# Reading substitutions in a minibinder against a PKD/Chitinase domain-containing protein

The target was a PKD/Chitinase domain-containing protein from Flavihumibacter.

Target sequence: MKALLVLLSVVSAHTFHADPEKNKQNLPPQANAGEDIAISTKDFVQLDGTASREPDGIISRYHWVQVSGTPVSIANPQAAITAISGASKGTYTFRLSVTDEKGSVSADEVKLVVKD

Starting binder sequence: SLLEAVIARLRRVASHQPESSLERQIAMIERMAELDPERFREVAERAAGKSDAEFYLEISEAASEHEEELREAQ

Structure prediction before any mutation:
Amino acid sequence: MKALLVLLSVVSAHTFHADPEKNKQNLPPQANAGEDIAISTKDFVQLDGTASREPDGIISRYHWVQVSGTPVSIANPQAAITAISGASKGTYTFRLSVTDEKGSVSADEVKLVVKD
Amino acid sequence: SLLEAVIARLRRVASHQPESSLERQIAMIERMAELDPERFREVAERAAGKSDAEFYLEISEAASEHEEELREAQ
């Protein structure tokens, strides 16, 4: 499954991919897991995927998974905005996958650093 | 107003979130309050008595859900 996402990136890199507007007519969704986050253990933290866009339609599905760090709980992994609980001091990575109405999927990752 | 109170509390509670994320969430909340004021009032009243963390999550989730419904209705 990773190979398919890498293949999409390779196609974009071949034509110098700074602007997806050249392909906007049948573009896949644009996952955006947001900016990396730095907090202390007493701070509340959300995963916010609302910067994700679908140029030609709507995003029909969001899906959050943790890909690194000590396991934590994600309150609602299928929501565009959700919360994490159980995080201690450490570094964590989460991946957001978004799916459009046509079943096309893209992903983006965000890093969370918990200090103190 | 209820909307102004919700936004003020949100800015205080979410000060550690990225600024772009907070401004996007505020815009969605404002749109929900404008386009579906009864739904906004129900959510805001339900969240008002909760902890700051629960308030933030409930308001932002409701606004995000409303945005998805608007996009689906097109």
């Amino acid at each position: 499954m990773k190979a398919l996402l890498v293949l999409l990136s390779v196609v974009s890199a071949h034509t110098f991919h700074a602007d997806p507007e050249k392909n906007k007519q049948n573009l896949p969704p644009q996952a955006n897991a947001g900016e990396d986050i730095a907090i202390s253990t007493k701070d509340f933290v959300q995963l916010d995927g609302t910067a994700s866009r679908e140029p030609d339609g709507i995003i029909s599905r969001y899906h959050w998974v943790q890909v690194s760090g000590t396991p934590v709980s994600i309150a609602n992994p299928q929501a565009a905005i959700t919360a994490i609980s159980g995080a201690s001091k450490g570094t964590y990575t989460f991946r957001l996958s978004v799916t459009d109405e046509k079943g096309s999927v893209s992903a983006d990752e965000v890093k969370l650093v918990v200090k103190d | 107003s209820l909307l102004e109170a919700v936004i003020a509390r949100l800015r205080r509670v979410a000060s550690h979130q990225p600024e772009s994320s907070l401004e996007r969430q505020i815009a969605m909340i404002e749109r929900m309050a404008e386009l579906d004021p009864e739904r906004f009032r129900e959510v805001a009243e339900r969240a008002a008595g909760k902890s700051d963390a629960e308030f933030y999550l409930e308001i932002s989730e409701a606004a995000s859900e409303h945005e998805e419904e608007l996009r689906e209705a097109q």

Every structure and every effect on binding described here came from computation, not from experiment.

## 1. H16R and M28R

This variant put arginine at binder H16, a loop residue hydrogen-bonded to target D43, and at M28 in helix 2, which rested against target T50. The pair was expected to lower affinity sharply.

The variant could not be placed reliably on the target, so no contacts explained the loss, and neither substitution could be blamed alone. The starting design remained the baseline, the best design so far.

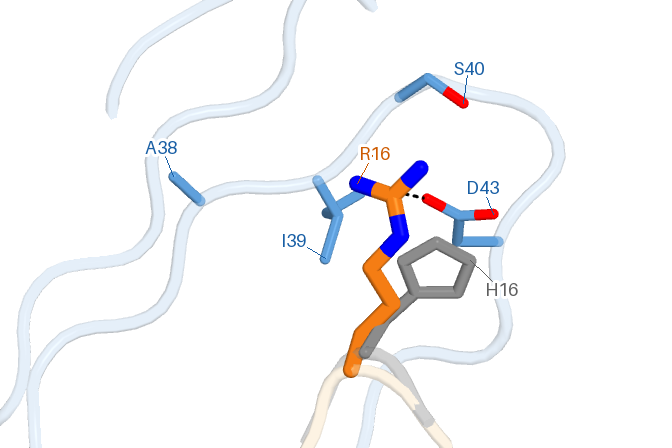
Binder H16R near target A38, I39, S40 and D43, with the old side chain in gray, the new one in orange and target residues in blue. Here and below, any dashes link polar atoms that lie close in one sampled model; the text counts only contacts that most of the models share.

## 2. R24W and Y56I

Binder R24, in helix 2, formed a salt bridge with target D48, hydrogen-bonded to T50 and lay against T50 and A51. Binder Y56, in helix 4, touched target F44 and hydrogen-bonded to Q46. With R24W and Y56I, the predicted grip was far looser than before.

No trustworthy binding arrangement emerged. Tryptophan cannot supply arginine's charge, making the salt bridge a plausible casualty, although Y56I may also have contributed. Neither was kept.

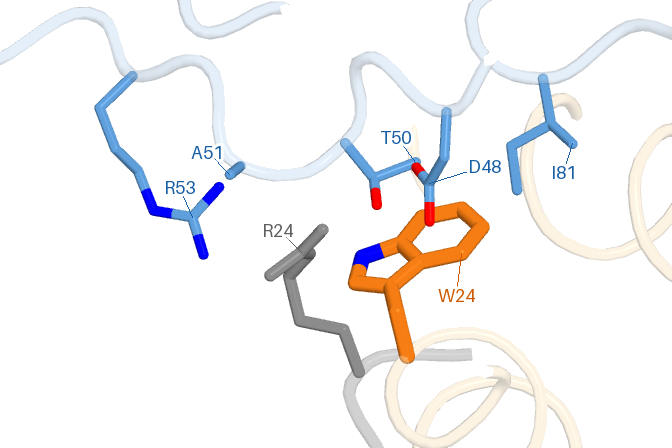
Binder R24W, overlaid on the earlier design's pose, with target D48, T50, A51, R53 and I81.

## 3. E61Q

Binder E61, in helix 4, only grazed target N76 and I81. Consider its replacement by glutamine, which greatly improved modelled binding.

Q61 settled against target I81 and hydrogen-bonded to its backbone. Glutamine is about the size of glutamate, but it is neutral and can donate hydrogen bonds, which probably suited this strand better. Although a few contacts elsewhere were lost, E61Q entered the baseline.

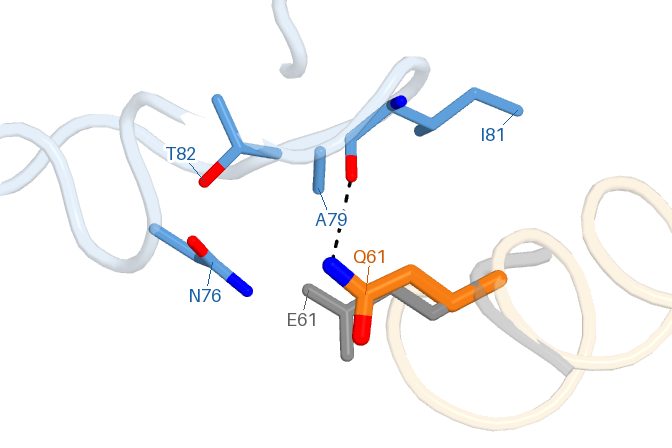
Binder E61Q with target N76, A79, I81 and T82.

## 4. A53E and E72R

In binder helix 4, A53 touched target F44 and E72 touched target I58. Relative to the baseline, A53E with E72R raised predicted affinity.

Both new residues kept those contacts, and R72 added a salt bridge to target E101. Reversing a negative charge near an acidic residue may have helped, but the substitutions were not separated, and binder Q25 also regained a hydrogen bond to target Q46. Both were carried forward.

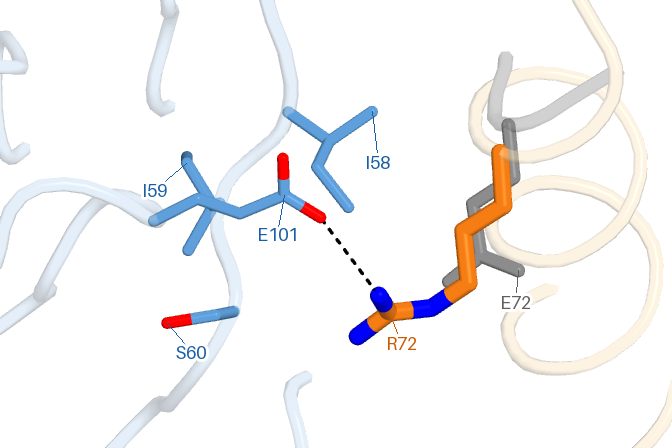
Binder E72R with target I58, I59, S60 and E101.

## 5. E53H and S60P

Binder E53 lay against target F44, while binder S60, within helix 4, hydrogen-bonded to target Q46 and touched I81. With E53H and S60P, computed binding came out weaker than for the baseline.

H53 still met target F44 and P60 still met target I81, but the serine's hydrogen bond was gone. Proline also lacks the backbone NH that helps hold a helix together, so it was the likelier cause. The baseline stood.

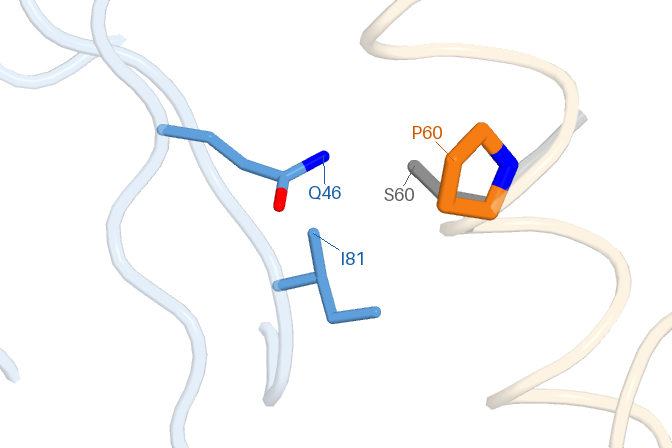
Binder S60P with target Q46 and I81.

## 6. A14L and Y56A

Binder A14, in helix 1, had no lasting contact with the target, whereas Y56 lay against target F44 and Q46 and hydrogen-bonded to the latter. Together, A14L and Y56A were expected to raise affinity.

L14 now reached target F44 and Q46, and A56 hydrogen-bonded to Q46 through its own backbone, though binder S60 lost its bond to that residue. Leucine seemed to take over the tyrosine's packing from another helix, so the two substitutions may have worked as a pair. Both joined the baseline.

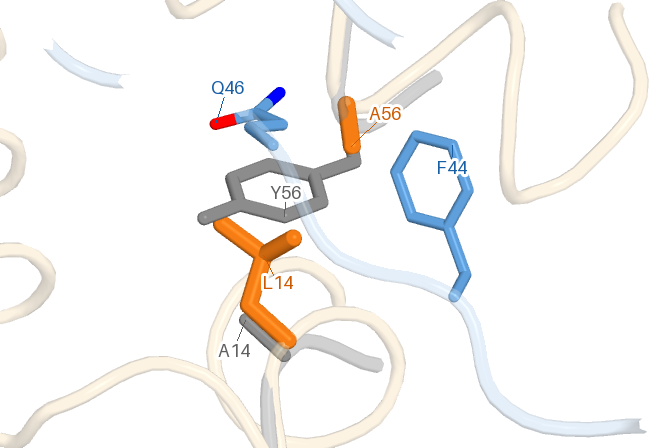
Binder Y56A and A14L with target F44 and Q46.

## 7. R72K

Binder R72 leaned on target I58 and formed a salt bridge with E101. The R72K variant's predicted grip was about as tight as before.

Lysine kept the contact with target I58 but not the salt bridge, suggesting that the bridge contributed little. The baseline retained arginine.

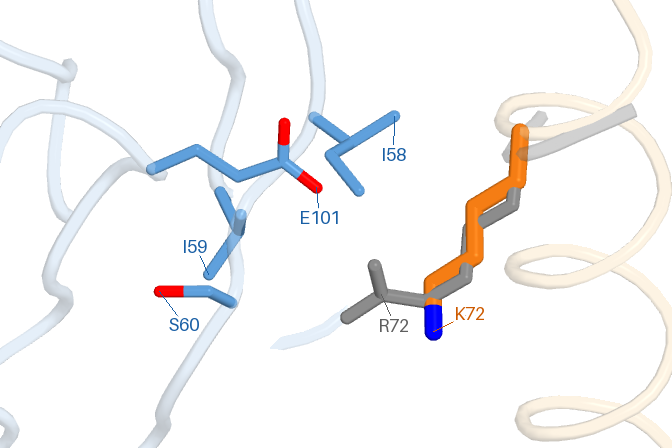
Binder R72K with target I58, I59, S60 and E101.

## 8. P18Y and Q25L

Binder loop residue P18 sat against target E35 and I37. Binder Q25, in helix 2, hydrogen-bonded to target Q46 and D48 and touched I81. Consider P18Y with Q25L, which made modelled binding much worse.

Y18 gained a hydrogen bond to target E35 but left I37, and L25 only brushed target I81. Leucine cannot replace an amide's hydrogen bonds, and removing proline may have loosened the loop. Either could have accounted for the loss, and both were dropped.

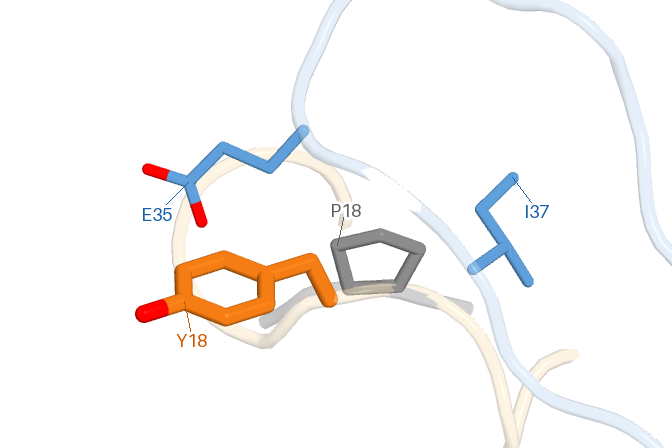
Binder P18Y with target E35 and I37.

## 9. Q17L and S20A

Binder loop residue Q17 lay against target Q46 and hydrogen-bonded to its backbone, while binder S20, in helix 2, scarcely reached target E35. Against the baseline, Q17L with S20A lowered predicted affinity.

L17 made only glancing contact with target Q46, A20 had no stable partner, and binder Q25 lost its hydrogen bond to target D48. The missing amide at position 17 was a likely cause. The variant was set aside.

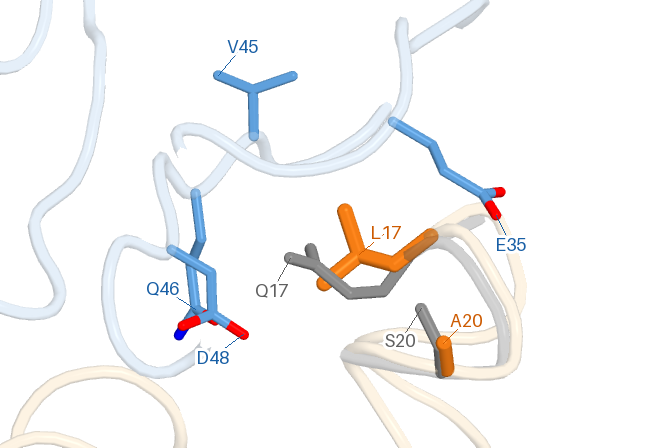
Binder Q17L and S20A with target E35, V45, Q46 and D48.

## 10. Q17T and R24Y

Binder Q17 held the backbone of target Q46, and binder R24 engaged target D48, T50 and A51. With Q17T and R24Y, predicted binding came out far weaker than for the baseline.

The modelled complex was too uncertain to show contacts. As in variant 2, an aromatic residue had replaced R24, which hinted that the arginine mattered, though each time a second substitution clouded the reading. The baseline was unchanged.

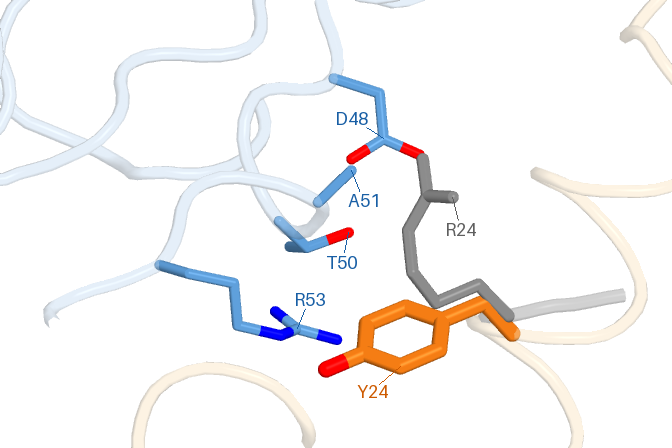
Binder R24Y with target D48, T50, A51 and R53.

## 11. E53D

Binder E53 rested on target F44. Shortening it to aspartate was expected to leave affinity essentially intact.

D53 kept both the charge and the contact. Binder A56 gained contact with target F44 as binder V13 lost it, and such small shifts may have balanced out. E53 stayed.

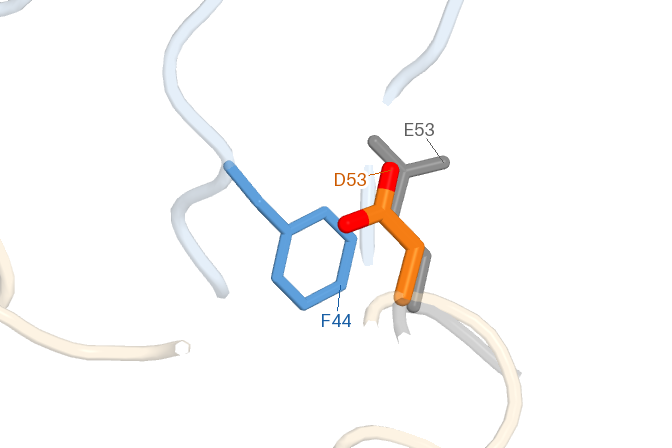
Binder E53D with target F44.

## 12. R72Q

R72Q removed the charge from the binder residue that touched target I58 and paired with E101. The variant's computed grip was no tighter or looser to any clear degree.

Q72 still lay against target I58, without a salt bridge. Together with the lysine result, this implied that neither the bridge nor a positive charge was needed here. R72 remained in the baseline.

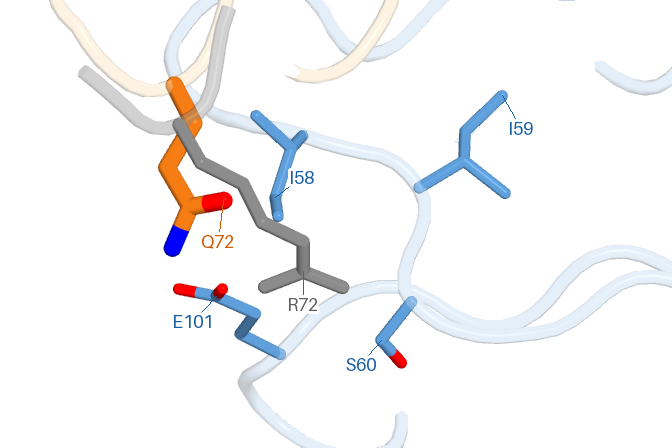
Binder R72Q with target I58, I59, S60 and E101.

## 13. Q17L and I29V

Binder Q17 hydrogen-bonded to the backbone of target Q46, while binder I29, in helix 2, had no regular target contact. Consider Q17L with I29V, which worsened predicted binding.

L17 again hardly met target Q46, and V29 stayed out of the interface. Binder H16 picked up contacts with target I39 and F44, apparently too little to offset the lost hydrogen bond. Neither substitution was kept.

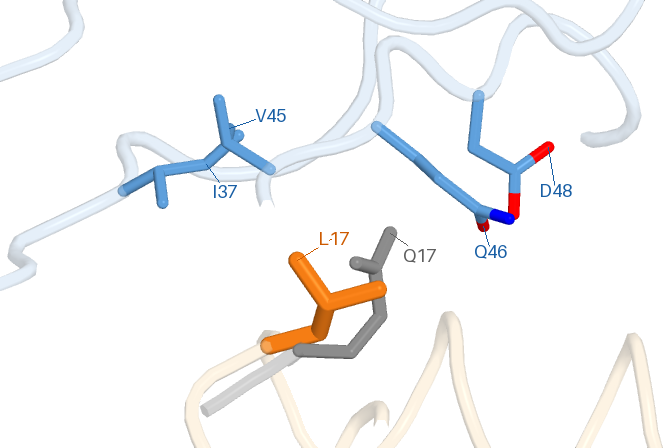
Binder Q17L with target I37, V45, Q46 and D48.

## 14. H16R

In the baseline, binder H16 lay against target D43. On its own, H16R kept predicted affinity near the baseline level.

R16 formed a salt bridge with target D43 and also reached I39. These added contacts brought no clear gain, perhaps because charge pairs at a surface compete with water, and H16 stayed. The result cast suspicion on M28R in variant 1, although the baseline had since changed.

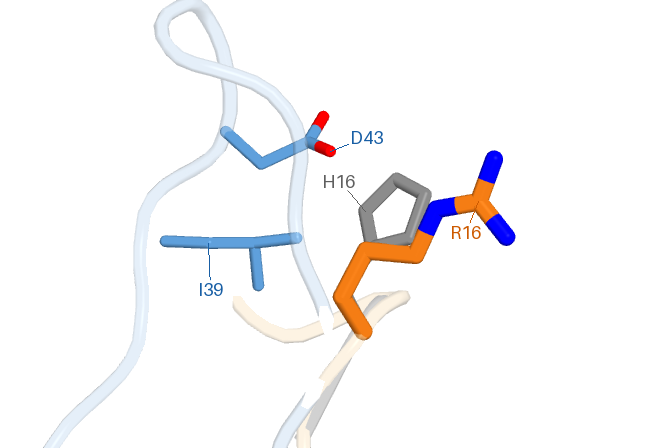
Binder H16R with target I39 and D43.

## 15. V13T and Q17L

Binder V13, in helix 1, touched target F44, and binder Q17 bonded to the backbone of target Q46. With V13T and Q17L, modelled binding came out weaker than for the baseline.

T13 still touched target F44, and this time L17 fitted against target V45 and Q46. Q17L had now fallen short alongside three different substitutions, suggesting that nonpolar contact could not stand in for the glutamine's hydrogen bond. The baseline held.

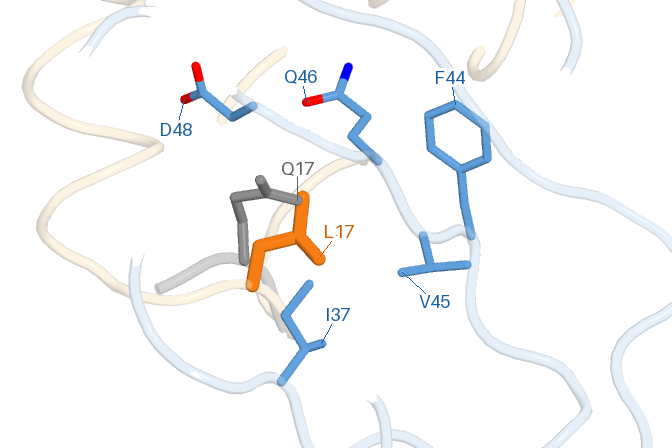
Binder Q17L with target I37, F44, V45, Q46 and D48.

## 16. L14A and S60I

Binder L14 covered target F44 and Q46, and binder S60 touched target I81. L14A with S60I was expected to lower affinity steeply.

A14 no longer reached the target, I60 stayed against target I81, and binder Q17's hydrogen bond moved from the backbone of target Q46 to that of F44. With alanine at both binder positions 14 and 56, this patch was probably underfilled, though the bulkier isoleucine may also have disturbed the fit. Both were discarded.

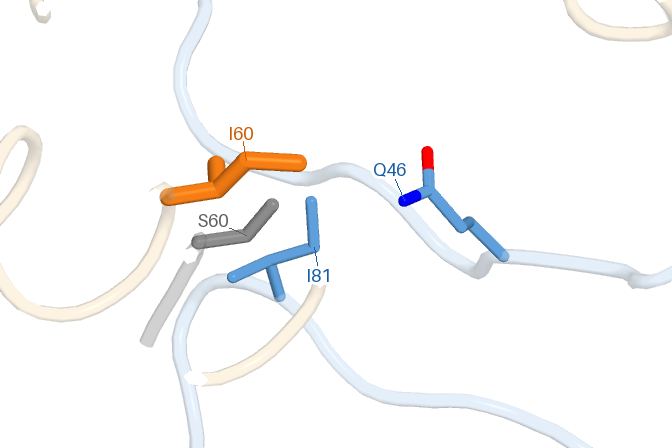
Binder S60I with target Q46 and I81.

## 17. P18H and S60Q

Binder P18 rested on target E35 and I37, and binder S60 on target I81. With P18H and S60Q, the predicted grip was much looser than before.

H18 hydrogen-bonded to target E35 and the backbone of D36, and Q60 to target Q46. Yet position 18 lost target I37, and binder Q17 lost its hold on target Q46. The larger side chains seemed to make their new bonds at the expense of the loop's existing fit, and neither was kept.

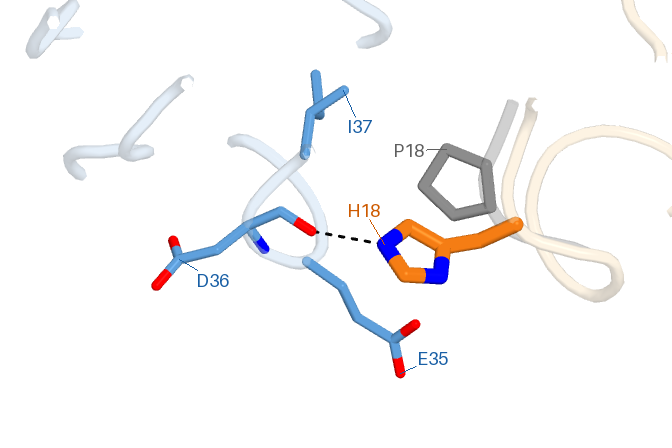
Binder P18H with target E35, D36 and I37.

## The highest-ranked design

Variant 6 ranked best overall, carrying A14L, A53E, Y56A, E61Q and E72R. Its predicted binding was far stronger than the starting design's, and its interface was modelled with confidence.

Final binder sequence: SLLEAVIARLRRVLSHQPESSLERQIAMIERMAELDPERFREVAERAAGKSDEEFALEISQAASEHEEELRRAQ

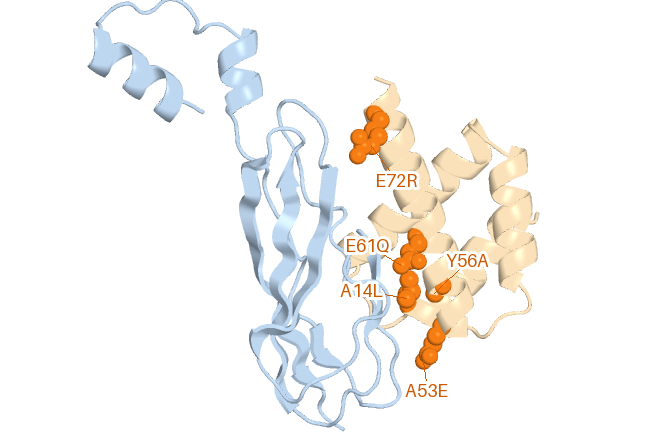
The final complex, with the target in pale blue, the binder in pale orange and side chains that differ from the start as orange spheres.

## What this target wants from a binder

The predictions favored neutral amides that could hydrogen-bond to the target's backbone: binder Q61 at target I81, the only gain traced to a single substitution, and binder Q17 at target Q46. They also favored hydrophobic bulk over target F44 and Q46, supplied by leucine at binder position 14 paired with alanine at 56.

The better designs kept binder R24 and Q25 as polar partners for target D48, binder M28 against target T50, binder P18 against target E35 and I37, and a small serine at binder position 60. That evidence came from paired substitutions and was less certain. Binder position 16 accepted histidine or arginine, 53 either acidic residue, and 72 arginine, lysine or glutamine.

The predictions argued against leucine at binder position 17 and, more tentatively, against aromatics at 18 or 24, leucine at 25, arginine at 28, and proline or larger side chains at 60. Salt bridges to target D43 or E101 made little difference to predicted affinity, which appeared to depend more on a close fit around target F44, Q46, D48 and I81.